User: A methionine sits amid a hydrophobic patch, with charged residues nearby, on the JAB domain-containing protein from Pediococcus. That protein, possibly just one domain of it, is the target of a 90-residue helical minibinder.

Target sequence: MLGSAQIGNLMVARFQKNPREHLVLLCLDTKNQIKQERVIFKGGLNSAEVHPREIMAEVLRYSSNGFILVHNYPSGNVEPSMNDVAFTRKMKKIGDLMGIRLIDHLIVGDQTYWSAAENRVLNDC

Starting binder: DEALREAMLELVDIIEEMVDAQARGKGGESQAARELERRYERLEKFLEDLKRESKRPAARDEIESVLRSFRRGRAENRESARRALRSLFR

Here is the predicted structure of the unmutated complex.
């Protein structure tokens, strides 16, 4: 079962009251089931600056058919910044051209989430 | 397998450079676009050679799948550039 609401609510619960920022990669199989979960970045560093090469290396390592990015914001504010949207669109383009699609990018807060798919950020081709 | 993975990561770098160049300007600078096209061509040739040298049918099938994805992505990017040029010249 793969819906943005189900994954979003799971991740909201996962990071509830967590004081640290995380970027998590969910690698999917051919049936869009999660086959691997990897923490790409934990907060406390010089930013959530993450290079697409690092993400795709993990995607390729697990022979993924698609992937989801999950980013928690300890503030609880799930509104994407301009940089968040730009990052999402860059990763979508890379995935489309490589044939390994970015299914969604979720920003999770304390009790809510934002989904790029639900907000039509991924429809911009 | 290691060679294939490195080739795919080189593709990621090429795509990121294309995306960043498009964000800076209108369809990329002529010199930068030519350099990216050369990198695409070298990568495609490398993958074709890797396929030809592979002894296992499953490995050849995997490389062929990668080549199909690579060519599809390249064609889609070229088509977008052609559309942009047509809109300028009518």
């Amino acid at each position: 079962m793969l819906g943005s609401a189900q994954i979003g609510n799971l991740m909201v619960a996962r990071f509830q009251k967590n004081p640290r920022e995380h970027l998590v990669l969910l690698c999917l199989d051919t049936k869009n089931q999660i086959k691997q979960e990897r923490v790409i970045f934990k907060g406390g560093l010089n930013s959530a600056e993450v290079h697409p090469r690092e993400i795709m290396a993990e995607v390729l390592r697990y022979s993924s058919n698609g992937f989801i990015l999950v980013h928690n914001y300890p503030s609880g504010n799930v509104e994407p910044s301009m940089n968040d949207v730009a990052f999402t669109r860059k990763m979508k383009k890379i995935g489309d051209l490589m044939g390994i699609r970015l299914i969604d990018h979720l920003i999770v807060g304390d009790q809510t989430y934002w989904s790029a798919a639900e907000n039509r950020v991924l429809n911009d081709c | 397998d290691e060679a294939l993975r490195e080739a795919m990561l080189e593709l990621v770098d090429i795509i990121e450079e294309m995306v960043d160049a498009q964000a800076r300007g209108k369809g990329g600078e002529s010199q930068a676009a030519r350099e990216l096209e050369r990198r695409y061509e070298r990568l495609e040739k490398f993958l074709e050679d890797l396929k030809r040298e592979s002894k296992r049918p499953a490995a050849r099938d995997e490389i062929e799948s990668v080549l199909r994805s690579f060519r599809r992505g390249r064609a889609e990017n070229r088509e977008s550039a052609r559309r942009a040029l047509r809109s300028l010249f009518r």

What is the evidence here?

Expert: Every structure and binding effect is computed, not measured. Each design is compared with its parent sequence, the best one so far.

User: In the binder's first helix, Asp13 forms a salt bridge with target Arg53, while Glu16 forms one with Lys90 and touches Pro52. What is the expected effect of Asp13Thr with Glu16Gln?

Expert: They are expected to diminish binding. No reliable pose emerges. Removing both negative charges probably costs both bridges, though neither substitution is tested alone.

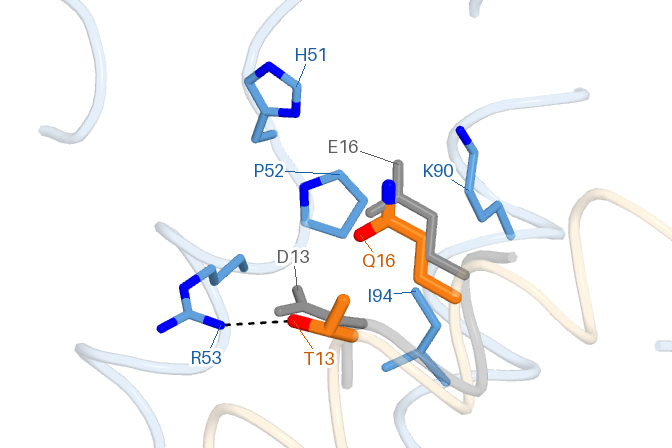
Asp13Thr and Glu16Gln near target Pro52, Arg53 and Lys90, with old side chains gray, new ones orange and target residues blue. Each close-up shows one of several predicted models, with close polar atoms joined by dashes; some don't hold up in repeat predictions, and the text doesn't count them.

User: What would you anticipate from Glu16Arg alone, at that same partner of Lys90?

Expert: A predicted decline, again without a dependable pose. Arginine would set a positive charge against the lysine, so both designs suggest that position 16 suits an acid.

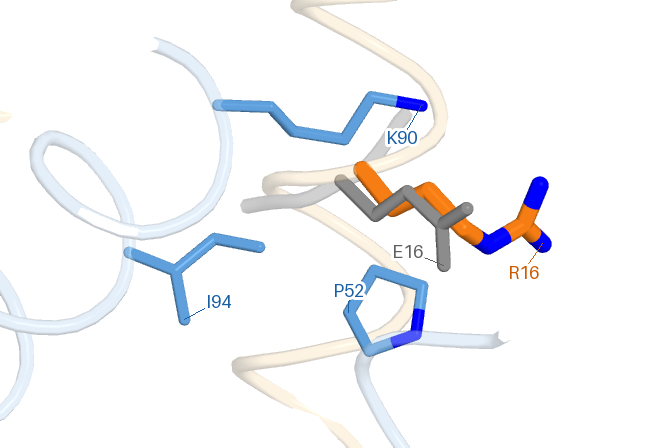
Glu16Arg beside target Pro52, Lys90 and Ile94.

User: Arg72, in the binder's third helix, has no steady target contact. Which way does Arg72Leu shift affinity?

Expert: Neither way; predicted affinity is about unchanged. Leucine makes no lasting contact either, and the parent sequence stays.

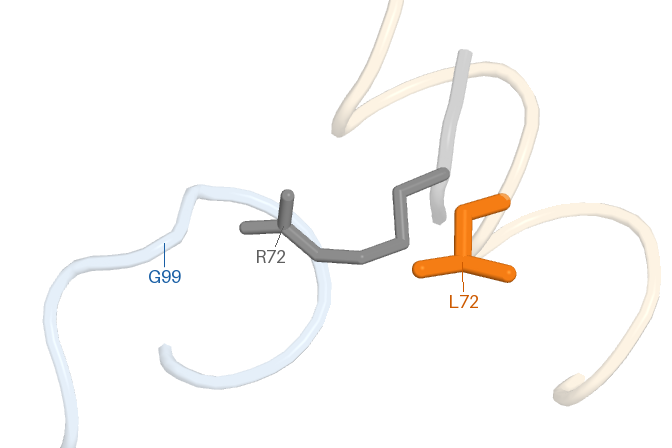
Arg72Leu with target Gly99.

User: Ile15, in the first helix, rests against target Ile94 and Leu97. Does Ile15Trp make the binder more or less sticky?

Expert: Less sticky, by prediction. The binder finds no convincing placement. The patch is hydrophobic, but tryptophan's broad ring is probably too bulky here.

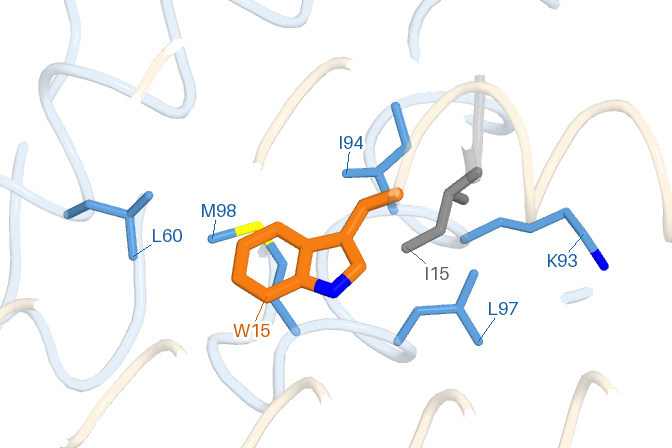
Ile15Trp among target Ile94, Leu97 and Met98.

User: Further along, binder Asp20 also bridges to target Lys90. What should Asp20Ser do?

Expert: It is expected to weaken binding. The pose becomes uncertain. Neutral serine cannot form a salt bridge, which suggests that Lys90 favors having both acidic partners.

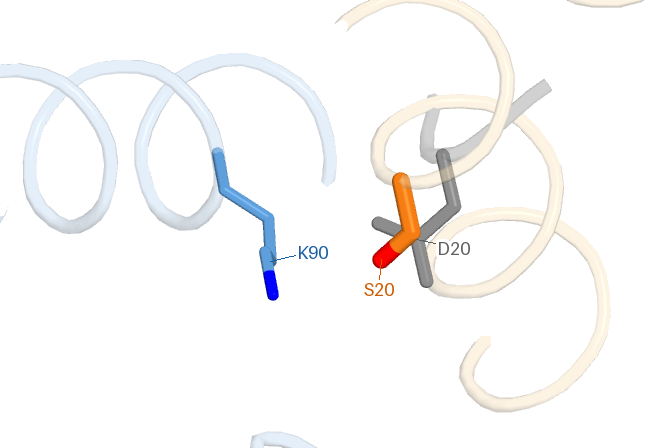
Asp20Ser beside target Lys90.

User: In the third helix, Ser65 has no steady contact and Ser69 grazes target Leu97, Met98 and Gly99. What do you anticipate from Ser65Arg with Ser69Asn?

Expert: A predicted improvement, making this the parent sequence. Arg65 brushes Gly99, and Asn69 settles against Leu97. Longer side chains may help this helix reach the target, but their contributions cannot be separated.

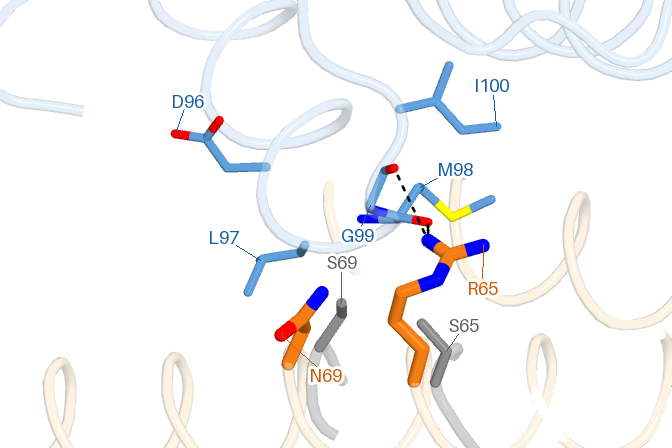
Ser65Arg and Ser69Asn near target Leu97, Met98 and Gly99, with the old binder laid onto the new pose.

User: Binder Val12 nestles among target Pro52, Met56, Ile94 and Met98, while Lys26, in a loop, has no regular partner. Where does Val12Ile with Lys26Tyr move affinity?

Expert: Upward, in the prediction, and both are carried forward. The pose shifts: Ile12 touches Arg53, Met56, Ala57, Leu60 and Met98. Binder Ile15 gains Met98 and Val19 gains Ile94, while Leu11 leaves Met98 and Leu9 loses Ala57 and its backbone hydrogen bond to Arg53.

Isoleucine's extra carbon may fill the patch better. Tyr26 makes no steady contact, but an indirect contribution remains possible.

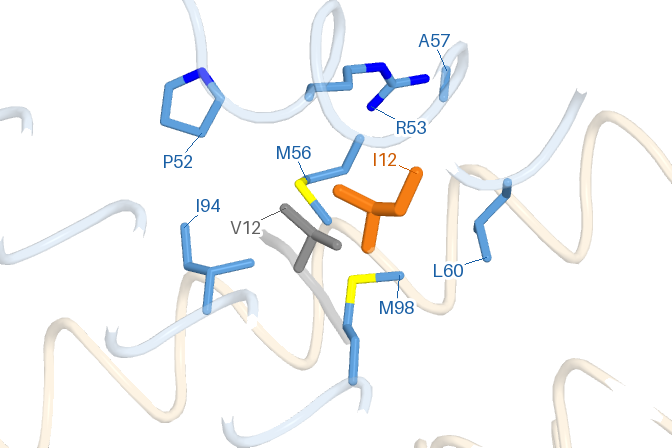
Val12Ile among target Arg53, Met56, Ala57, Leu60 and Met98.

User: Gly73, in the third helix, lightly touches target Asp96, Leu97 and Gly99. How sticky is the Gly73Leu design?

Expert: It is predicted to be far less sticky. No trustworthy pose remains. Glycine probably lets this helix approach the target closely, leaving no room for leucine.

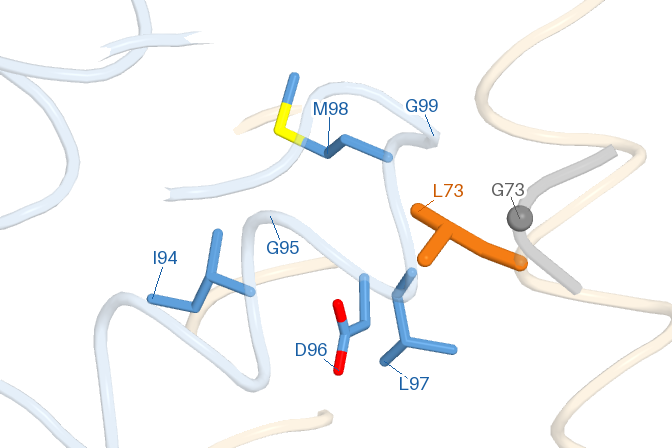
Gly73Leu near target Asp96, Leu97 and Gly99, laid onto the earlier design's pose.

User: Glu41, in the binder's second helix, has no steady target contact. What is the expected effect of Glu41Asp?

Expert: It is expected to diminish binding greatly. Asp41 makes no steady contact either. Elsewhere, binder Leu11 regains Met98, Ile12 loses Ala57, Val19 trades Ile94 for Lys90, and Arg72 nears the like-charged target Arg101.

These changes do not clearly explain so large a drop. Aspartate favors helices less than glutamate does, so it may disturb the binder's fold.

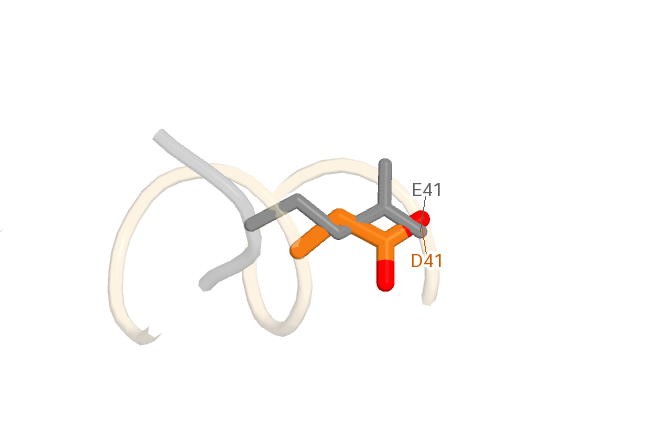
Glu41Asp, with the old binder laid onto the new pose and no target residue close enough to draw.

User: Binder Ile15 now lies against target Ile94, Leu97 and Met98. What would you anticipate from Ile15Val?

Expert: A large predicted improvement, giving a new parent sequence. Valine keeps the same partners, while binder Leu11 regains Met98, and Met18 and Arg74 reach Leu97. A smaller side chain probably lets the helices sit closer, consistent with the tryptophan result.

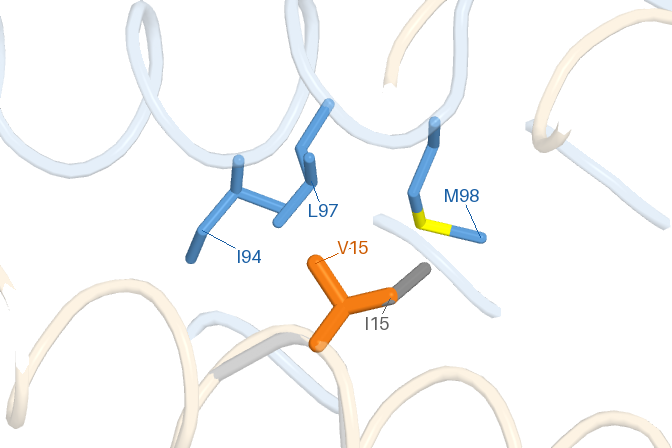
Ile15Val against target Ile94, Leu97 and Met98.

User: Neither Glu2 nor Gln22, in the first helix, contacts the target consistently. Which way does Glu2Arg with Gln22Tyr shift affinity?

Expert: Neither direction; computed affinity is much the same. Both new residues also lack steady contacts, and the pair is not kept.

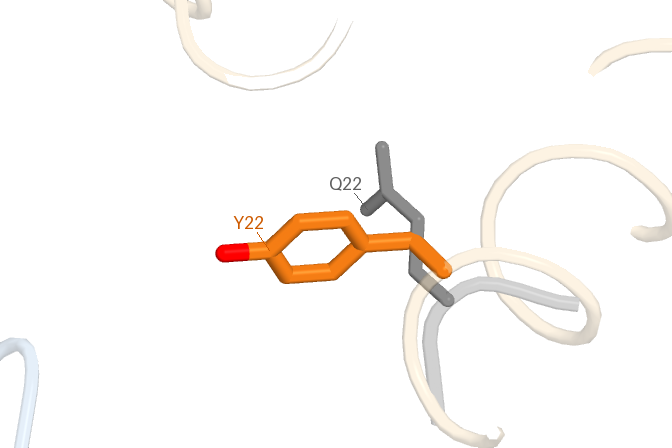
Gln22Tyr, with no target residue close enough to draw.

User: And with Gln22Tyr alone, replacing that unengaged glutamine, is the binder more or less sticky?

Expert: About equally sticky, by prediction. Tyrosine again finds no partner, so Glu2Arg seems to have masked nothing. The parent sequence stays.

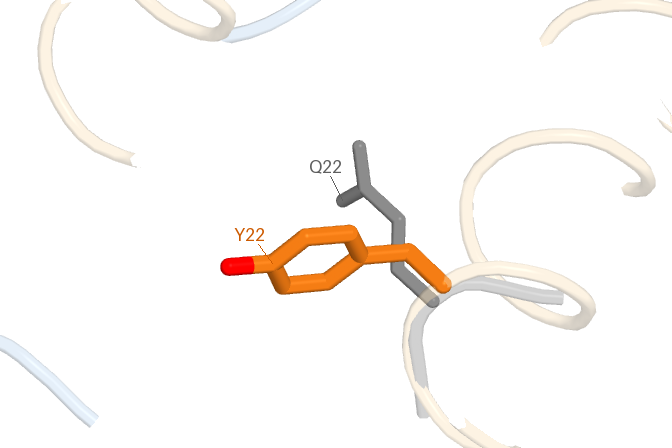
Gln22Tyr alone, with no target residue within drawing range.

User: What is expected from Gln22Tyr with Gly73Ser, replacing the glycine that skims target Asp96, Leu97 and Gly99?

Expert: Binding is expected to fall sharply. The complex has no reliable arrangement. Since Gln22Tyr alone is neutral, serine is the likely cause: even a small side chain seems to crowd position 73.

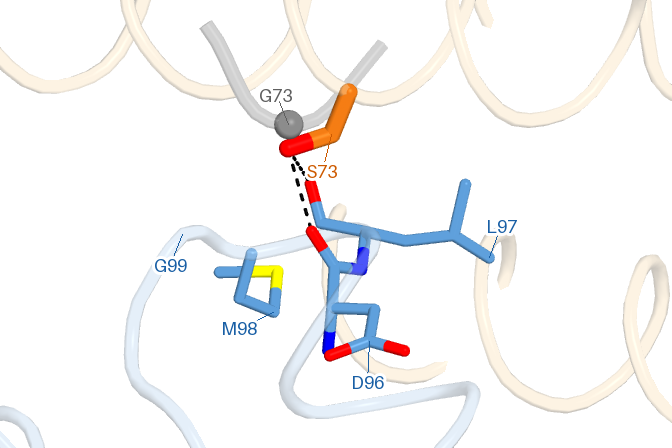
Gly73Ser near target Asp96, Leu97, Met98 and Gly99.

User: Binder Asp13 still bridges to target Arg53, and Gly73 still borders Leu97. What do you anticipate from Asp13Glu with Gly73Trp?

Expert: A steep predicted decline, with the pose unresolved. Tryptophan fits the pattern of crowding at 73. Glutamate preserves the charge at 13, but its own effect cannot be read from this pair.

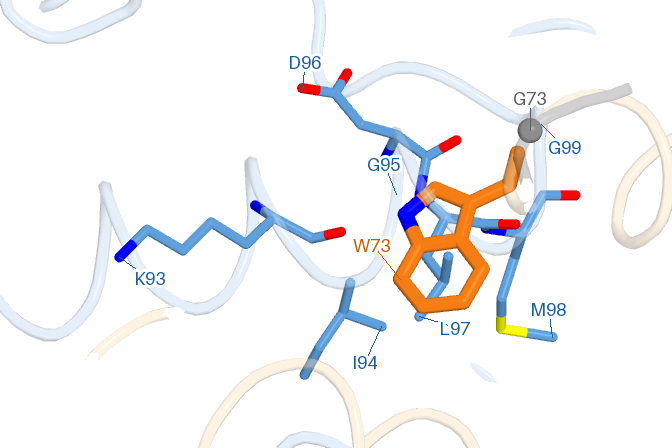
Gly73Trp near target Asp96, Leu97 and Gly99, laid onto the earlier design's pose.

User: Lys45, in the second helix, has no lasting target contact. Where does Lys45Arg move affinity?

Expert: Essentially nowhere, in the prediction. Arginine keeps the charge and likewise stays off the interface, and the parent sequence is retained.

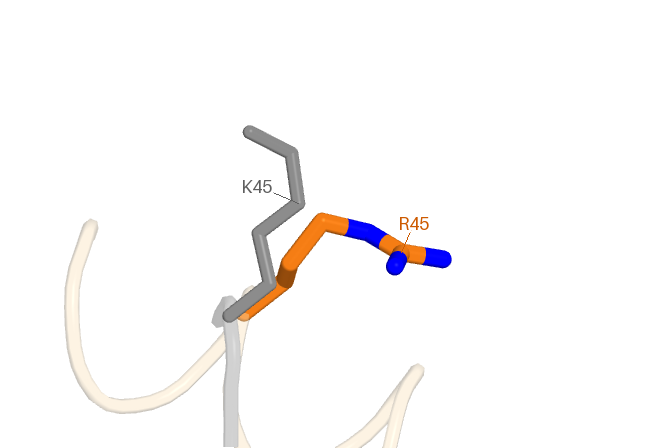
Lys45Arg, with no target residue close enough to draw.

User: Val19, in the first helix, leans on target Lys93 and Ile94. Is the Val19Ala design more or less sticky?

Expert: Far less sticky, according to the prediction. No well-defined pose is found. Alanine is probably too short to cover Ile94 and the hydrocarbon stem of Lys93, so the benefit of trimming position 15 does not extend here.

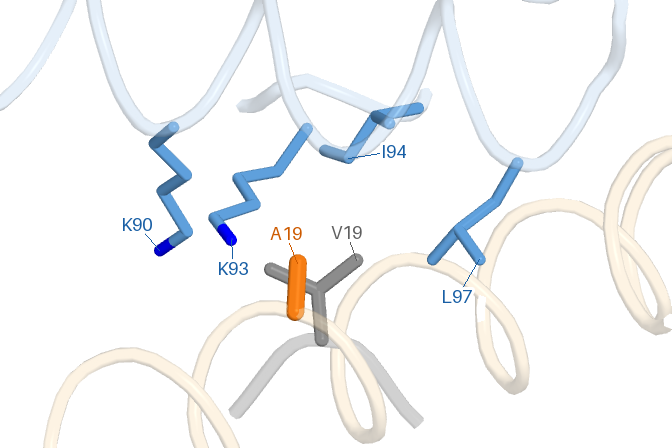
Val19Ala near target Lys90, Lys93, Ile94 and Leu97.

User: Which design is best overall?

Expert: The one combining Val12Ile, Ile15Val, Lys26Tyr, Ser65Arg and Ser69Asn. It is predicted to bind far better than the start, with a confidently modelled interface.

Final binder: DEALREAMLELIDIVEEMVDAQARGYGGESQAARELERRYERLEKFLEDLKRESKRPAARDEIERVLRNFRRGRAENRESARRALRSLFR

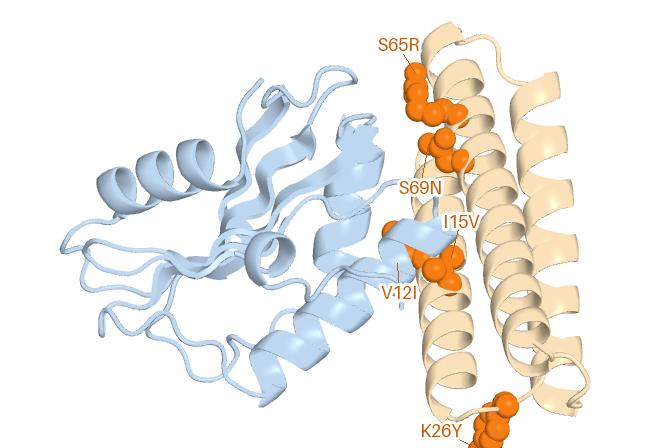
The final complex, with the target pale blue, the binder pale orange and side chains that differ from the start as orange spheres.

User: What does this target want from a binder?

Expert: The predictions favor a first helix with carefully sized hydrophobic side chains: Ile12 against target Met56, Ala57, Leu60 and Met98, Val15 against Ile94, Leu97 and Met98, and Val19 against Lys93 and Ile94. Binder Met8, Leu9, Leu11 and Met18 extend that surface. Acids flank it, with Glu16 and Asp20 meeting target Lys90, and Asp13, never changed alone, meeting Arg53.

In the third helix, they favor glycine at 73, along with Arg65 and Asn69 as a pair. In the final model, Arg65 hydrogen-bonds to target Ser63, Asn69 touches Gly99, and Glu76 bridges to Arg101, while binder Phe70, Arg74 and Asn77 gather around Leu97.

They argue against bulk at 15, shrinking 19, removing the acids facing Lys90, or adding a side chain at 73. Positions off the interface often tolerate change, but Glu41Asp shows that even a conservative substitution there can sharply lower predicted binding.